Mutations in a nanobody against a cytoplasmic protein from Zoopagomycota

The nanobody covered a surface made up of one face of a helix and the loops beside it, on a cytoplasmic protein from the fungal group Zoopagomycota. Every structure and binding effect described here was predicted by computation, and none was measured.

Target sequence: MSKTTAANRGTLTVRLIKSFEYRTFKNIVLRDVDFAHTTAGELKARIQTEIHTASGMKPFRTVPYDTLKIYTKAHGAKMANQTNNLIINLDNNEWILSNDHDMLDYHGIGHETEISYYNREAFEQFKHNPEVKW

Starting nanobody sequence: QVQLQESGGGLVQAGGSLRLSCAVSGITASKAFMYWYRQAPGKQRELVAIIISSGIIDYADSAKGRFTISRDNTKNTVYLQMDNLKPEDTAVYYCNAIYKFSEYWGQGTQVTVSS

Here is the predicted structure of the unmutated complex.
Amino acid sequence: MSKTTAANRGTLTVRLIKSFEYRTFKNIVLRDVDFAHTTAGELKARIQTEIHTASGMKPFRTVPYDTLKIYTKAHGAKMANQTNNLIINLDNNEWILSNDHDMLDYHGIGHETEISYYNREAFEQFKHNPEVKW
Amino acid sequence: QVQLQESGGGLVQAGGSLRLSCAVSGITASKAFMYWYRQAPGKQRELVAIIISSGIIDYADSAKGRFTISRDNTKNTVYLQMDNLKPEDTAVYYCNAIYKFSEYWGQGTQVTVSS
């Protein structure tokens, strides 16, 4: 008897991060995502397709996006150690989707989850020298 | 210094097959995001296929089931295998790369599919 299967398909918000120091990002909304049958790798490729086909995405095309990291989990709940004053969670390395073969729901990703998509090298450089540029 | 050189285009009858190659120099293709685009006369350039640095692939709807993107890391070359070609596939096909926040384009190779 299933009573929570509504979370297996739904809407996912992706925060495409162009620049950490200038806090430049854009949200993409992906609808009808099957969290039990979509891998982290497949999500990355679907986001890339959106970046390269949707209008208004040209400024984000040259970022070598390689890393997905949960920003906030579904249902508005916050993790105890999540930092929301930035465009990405600075801690919680365990929230990185490090295995492209994992299904999204394995990581607790469901309806209304927000995920950051970014370049890891750029993020690590920002973490070690978090100077904001004008 | 960075160069993307497409080859393998030509004239083919509908239903036929072609394999395009993109020879990459000046950067390592397996560390880049690699794309095939095409542009038919009078139309905007459109995405065909993606292979990102980790090797994950995707396709535009028009290419699904007929086209296959692949990468040979030892030859630093990206391929597009095109099967069951249709006249509407007639276009100049371009190799495109994103590497270290820079974008590179090849000069393109012509594919012409006759009915």

Residues were numbered sequentially along each chain, without an antibody numbering scheme. The starting nanobody lay against the target helix from G41 to T53 through CDR1, CDR2 and framework residues, while CDR3 met the target loop from T62 to Y65. All mutations were in the binder. Each variant was made from and compared with the parent, meaning the best design up to that point.

The first variant combined Y35F in CDR1 with F101L in CDR3. Y35 had hydrogen-bonded to target Q48 and H52 and rested against the latter, and F101 had covered target V63, P64 and N119. Predicted affinity fell sharply, and the variant could not be placed reliably on the target. Losing the tyrosine hydroxyl or the ring at 101 could each have mattered, but the pair did not separate them.

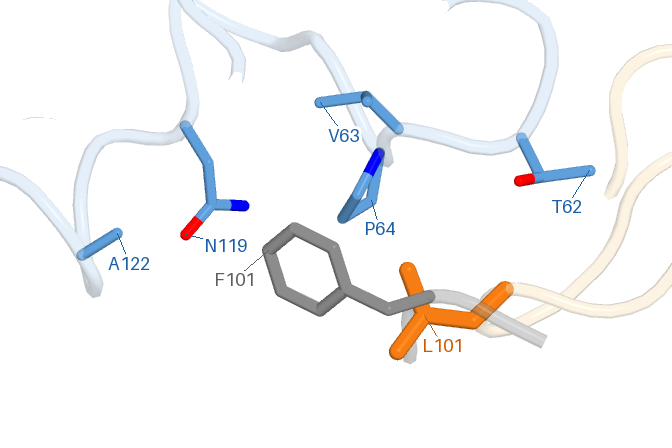
F101L near target V63, P64 and N119, with the old side chain in gray, the new one in orange and target residues in blue. Throughout, dashed lines are the polar contacts of just the one model drawn; only those that persist from model to model count as bonds in the text.

F33L changed a CDR1 ring that had contacted target Q48, P64 and Y65. This variant was a better predicted binder and became the parent. Leucine kept Q48 and P64 but gave up Y65. CDR2 meanwhile gained contacts: I52 met target K44, S54 hydrogen-bonded to target D100, and I56 reached target E42. The smaller side chain may have let the neighboring loop settle more closely on the target.

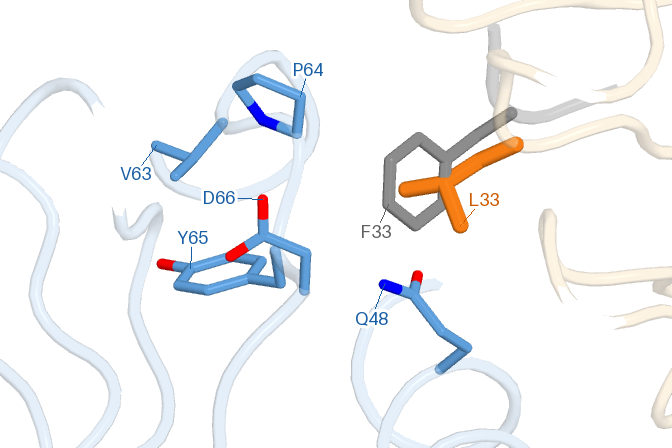
F33L beside target Q48, P64 and Y65.

K100L replaced a CDR3 lysine that had only grazed target P64. The result was expected to be a much weaker binder, and it had no dependable binding orientation. So light a contact did not explain the loss, although a hydrophobic side chain may have been unsuitable at the edge of the interface.

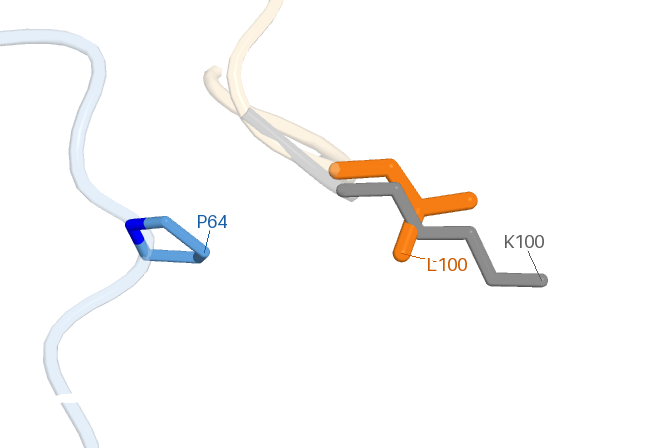
K100L next to target P64.

F101L was then made alone, at the ring that lay over target V63, P64 and N119. Predicted affinity dropped steeply, and the model settled on no clear complex. Leucine is hydrophobic but lacks the broad, flat face that probably suited the proline and its neighbors. This mutation might therefore have accounted for the first variant's result, leaving the effect of Y35F unknown.

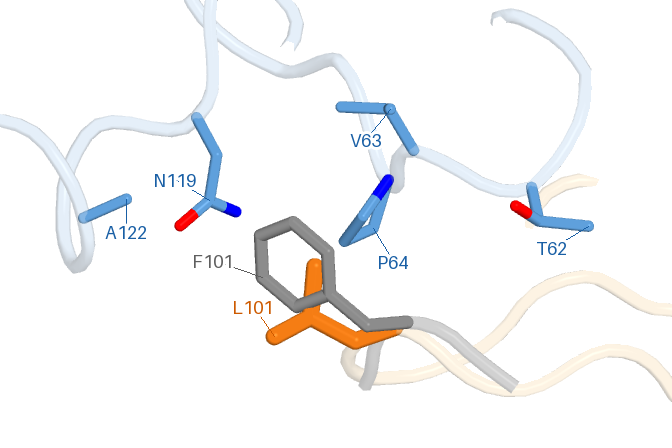
F101L among target T62, V63, P64, N119 and A122.

In CDR2, I56K altered a side chain that had rested on target G41 and E42, at the start of the helix. The variant was a far poorer predicted binder. Its position on the target was uncertain, so there was no evidence that lysine paired with the nearby acidic residues. A compact nonpolar group probably fitted against the glycine better than a long, charged one.

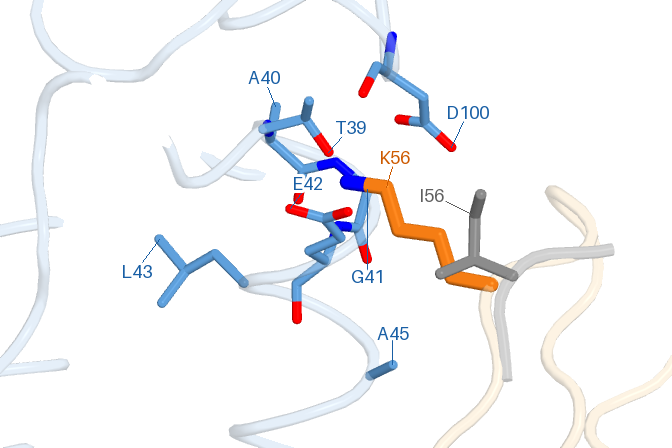
I56K laid onto the parent's pose, near target G41, E42 and D100.

D58F replaced a CDR2 aspartate that had touched target A45 and hydrogen-bonded to target T49. A large fall in predicted affinity followed. The ring contacted both residues but could not form the hydrogen bond. Binder L33 also lost target Q48, and framework L47 lost target T49 and H52, suggesting that the added bulk disturbed the fit along the helix.

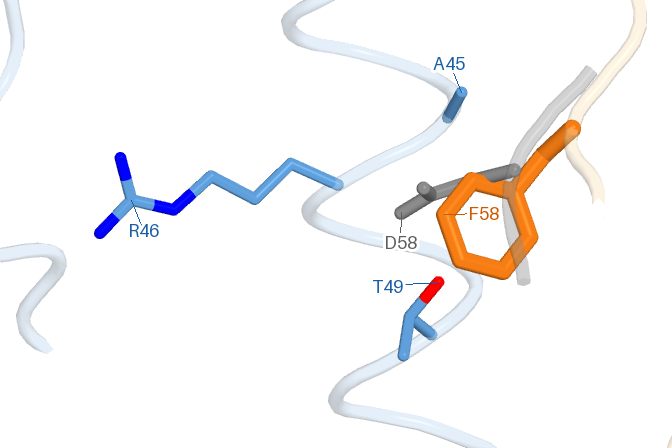
D58F facing target A45, R46 and T49.

I52V removed one carbon from the CDR2 side chain in contact with target K44. This variant was expected to bind much more weakly, and no trustworthy arrangement of the complex emerged. The full length of isoleucine may have been needed to reach the nonpolar stem of the lysine.

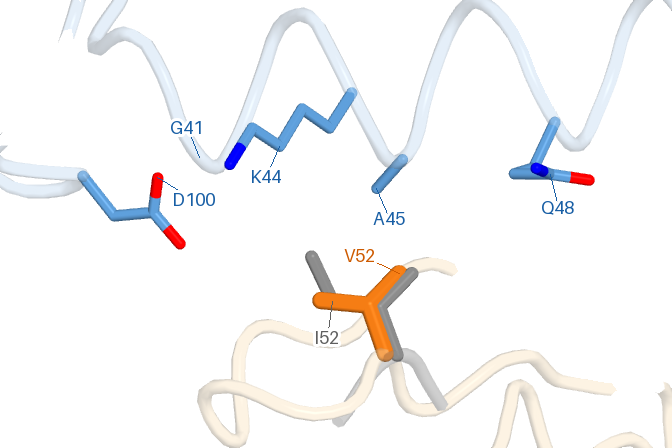
I52V near target K44, A45 and Q48.

The same shortening was applied at two other sites together, as I56V and I98V. I56 had lain against target G41 and E42, and I98, in CDR3, against target T62 and P64. Predicted affinity rose, and both mutations were carried into the new parent. The valines retained these contacts, so the extra carbons appeared dispensable. The contacts did not explain the gain, however, and neither mutation could be credited individually.

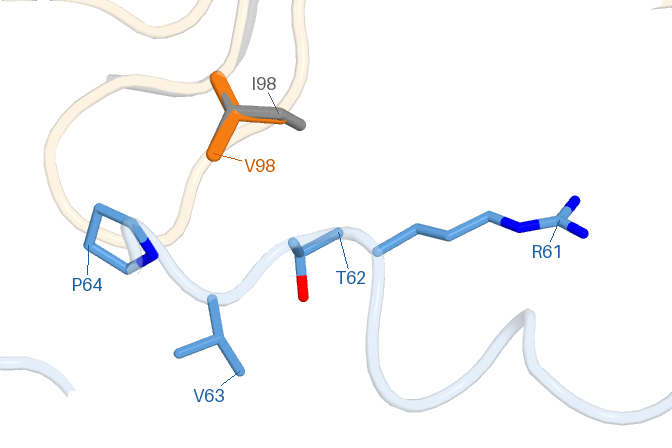
I98V beside target T62, V63 and P64.

K100E reversed the charge of the binder lysine that skirted target P64. It produced a much poorer predicted binder. Glutamate made the same marginal contact, which left the result unexplained at the interface. Since leucine had also fared badly, the lysine may have contributed through its positive charge or by supporting the shape of CDR3.

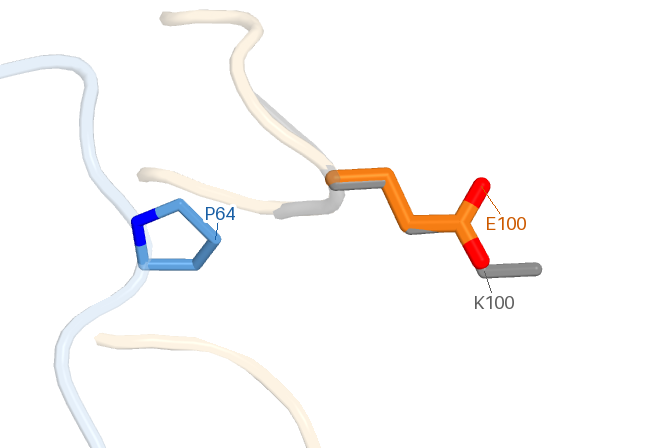
K100E next to target P64.

S54E exchanged the CDR2 serine that had hydrogen-bonded to target D100. The variant was expected to be a weaker binder. Glutamate put a negative charge close to that aspartate, probably replacing attraction with repulsion. Binder V56 gained target A45 but lost target E42, while binder L33 and I52 lost target Q48 and A45, respectively.

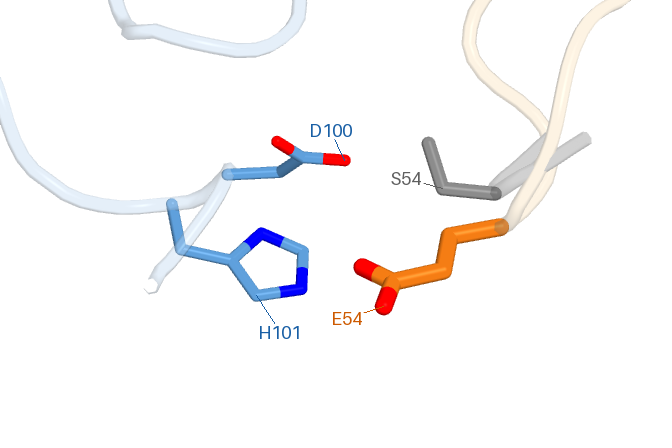
S54E near target D100 and H101.

N96Q and E103V were introduced together in CDR3, where N96 had made only glancing contact with target H52, and E103 with target T62. Predicted affinity fell by a wide margin, and the binding mode became uncertain. The original contacts offered little explanation. Either mutation could have changed the conformation of the loop, but they were not tested apart.

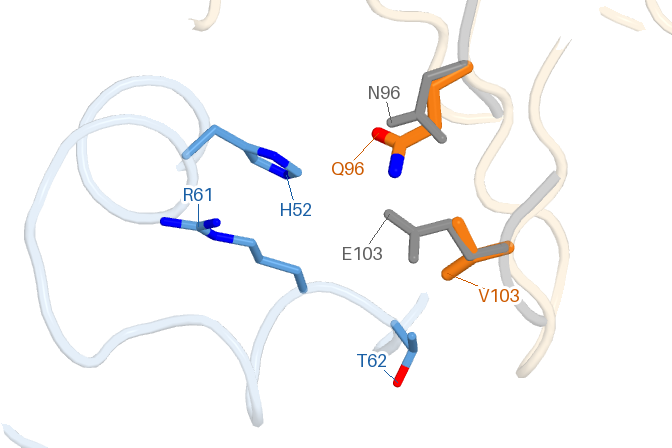
E103V and N96Q laid onto the parent's pose, near target H52, R61 and T62.

S53T added a methyl group to a CDR2 residue that had no consistent contact with the target. The outcome was a better predicted binder, which became the parent. Threonine likewise stayed off the target, and binder L33 lost its contact with target Q48, so the contacts did not account for the improvement. One possibility was that the branched side chain steadied the CDR2 turn.

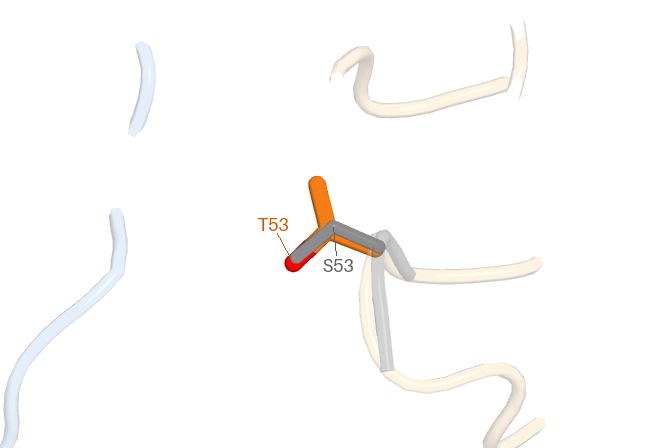
S53T, with no target residue close enough to be drawn.

S54G removed the side chain that had hydrogen-bonded to target D100. With this change, predicted affinity fell. Glycine scarcely reached the aspartate, and binder I52 lost target A45. Because glycine added neither charge nor bulk, the result suggested that the serine hydroxyl itself was useful, although greater loop flexibility could also have contributed.

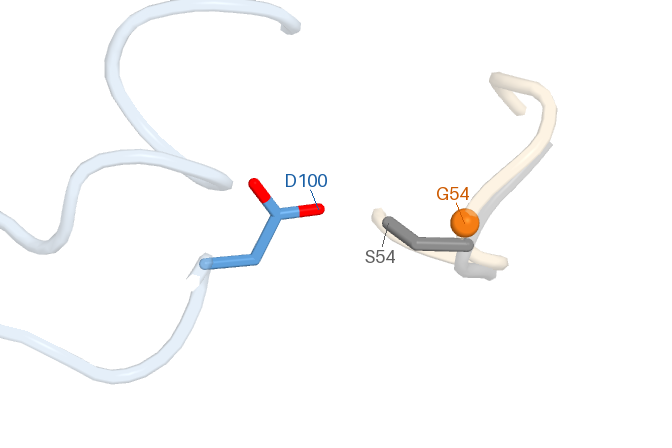
S54G beside target D100.

L33F restored the original ring at a position where leucine now contacted only target P64. The variant was expected to be a far weaker binder. Phenylalanine again reached target Q48 and Y65 as well as P64, but binder V98 lost its contact with that proline. Leucine had thus been favored in two different backgrounds, possibly because it left more room for the adjacent binder loops.

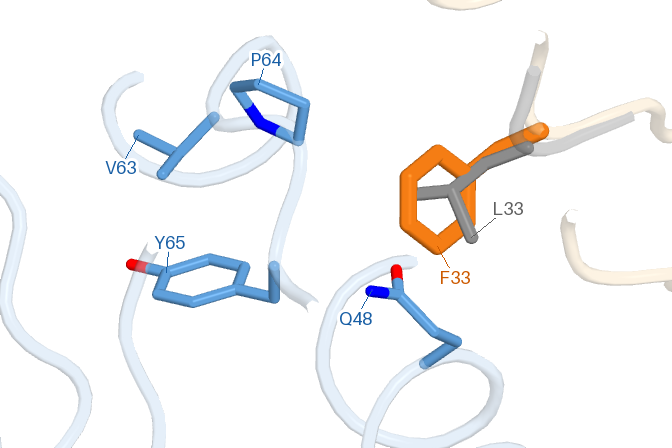
L33F beside target Q48, P64 and Y65.

S54L placed a hydrophobic side chain where serine had donated a hydrogen bond to target D100. Predicted affinity declined greatly. Leucine pressed against the aspartate without bonding to it, and probably shielded its charge from water. All three replacements at this position had lost the hydrogen bond, consistent with a preference for a small polar donor.

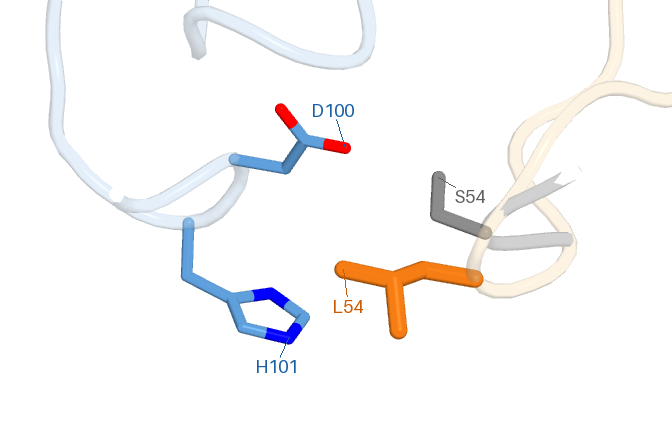
S54L near target D100 and H101.

D58E and V98L enlarged two side chains at once. In this parent, D58 had touched target A45, hydrogen-bonded to target T49 and formed a salt bridge with target R46, while V98 had contacted target T62 and P64. The pair gave a poorer predicted binder. Leucine kept the valine's contacts, whereas glutamate kept only A45 despite retaining the negative charge. The lost polar interactions were a likely cause, but a cost from V98L could not be excluded.

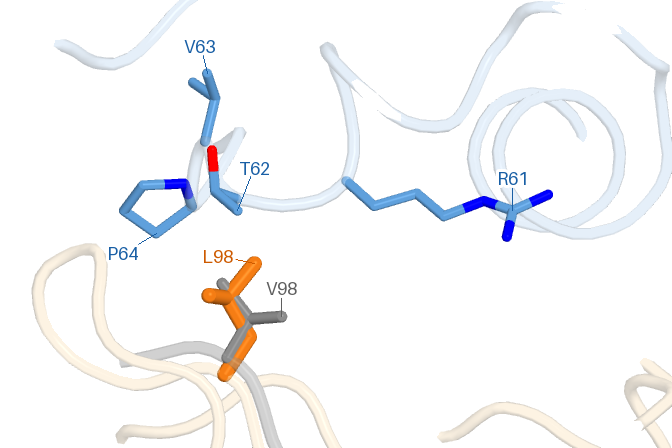
V98L beside target T62, V63 and P64.

D58Y put an aromatic side chain in place of the aspartate that had engaged target A45, R46 and T49. This variant was expected to bind far more weakly. Tyrosine lay against A45 and T49, but its hydroxyl replaced neither the salt bridge nor the hydrogen bond. Together with the phenylalanine and glutamate variants, it suggested that both the charge and the short reach of aspartate suited this site.

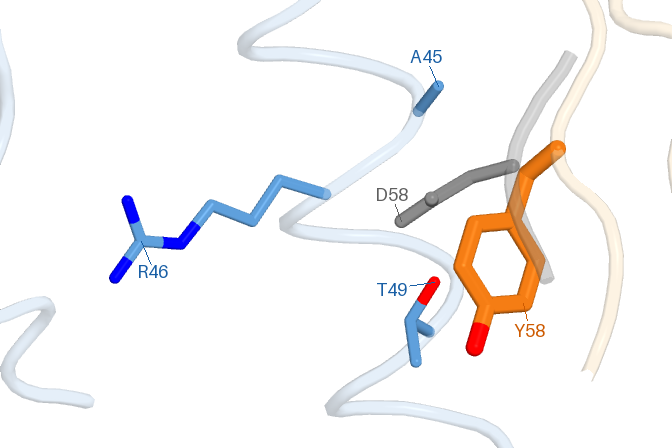
D58Y facing target A45, R46 and T49.

I52Y introduced a ring where the binder isoleucine had contacted target K44 and A45. There was a large drop in predicted affinity, and the complex could not be modelled with confidence. Since the smaller valine had also been much less favorable, this site probably required a close match in size and shape.

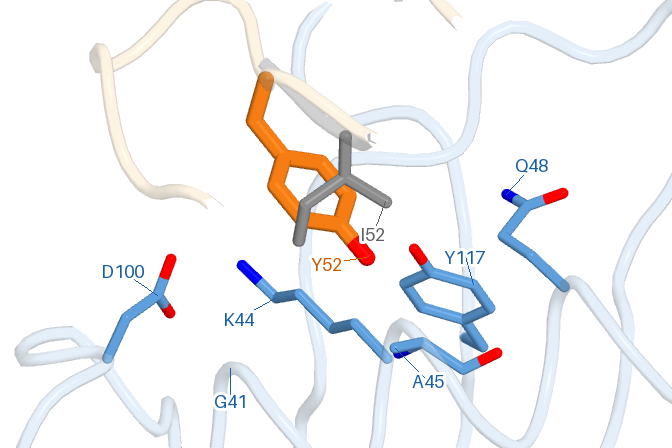
I52Y near target K44, A45, Q48 and D100.

The best design overall carried F33L, S53T, I56V and I98V. It was a much better predicted binder than the starting nanobody, and its interface was modelled with confidence.

Final nanobody sequence: QVQLQESGGGLVQAGGSLRLSCAVSGITASKALMYWYRQAPGKQRELVAIIITSGVIDYADSAKGRFTISRDNTKNTVYLQMDNLKPEDTAVYYCNAVYKFSEYWGQGTQVTVSS

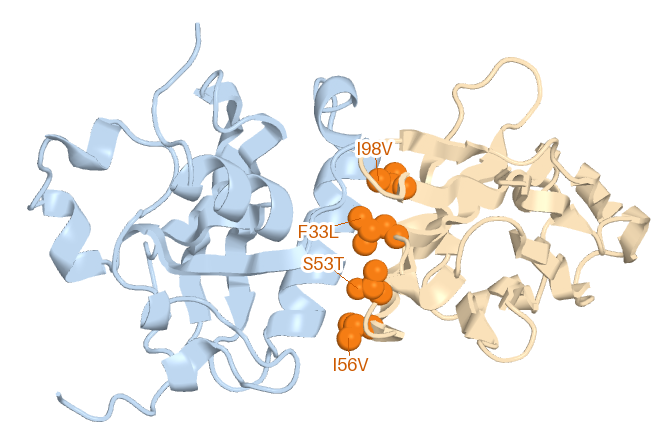
The whole final complex, with the target in pale blue, the binder in pale orange and side chains that differ from the start as orange spheres.

Along the target helix, the predictions favored medium-sized aliphatic side chains: binder I52 against target K44 and A45, and binder V56 against target G41 and E42. They also favored short polar partners, with binder S54 bonding to target D100 and binder D58 to target R46 and T49. Binder Y35 and Y37 hydrogen-bonded to target H52, Y35 also to target Q48, and binder L47 and I50 covered the adjoining helix surface, although none of these four was tested alone. Around target P64, the favored arrangement was leucine at binder 33, valine at 98 and phenylalanine at 101. Binder K100 and T53 were preferred despite little or no target contact, and V56 and V98 were supported only as a pair.

The predictions disfavored rings at binder 33, 52 and 58, smaller side chains at 52 and 101, lysine at 56, and leucine or glutamate at 100. They also argued against giving up the hydrogen bond to target D100, especially for a hydrophobic contact. Overall, they favored closely fitting nonpolar side chains and short polar ones over added bulk.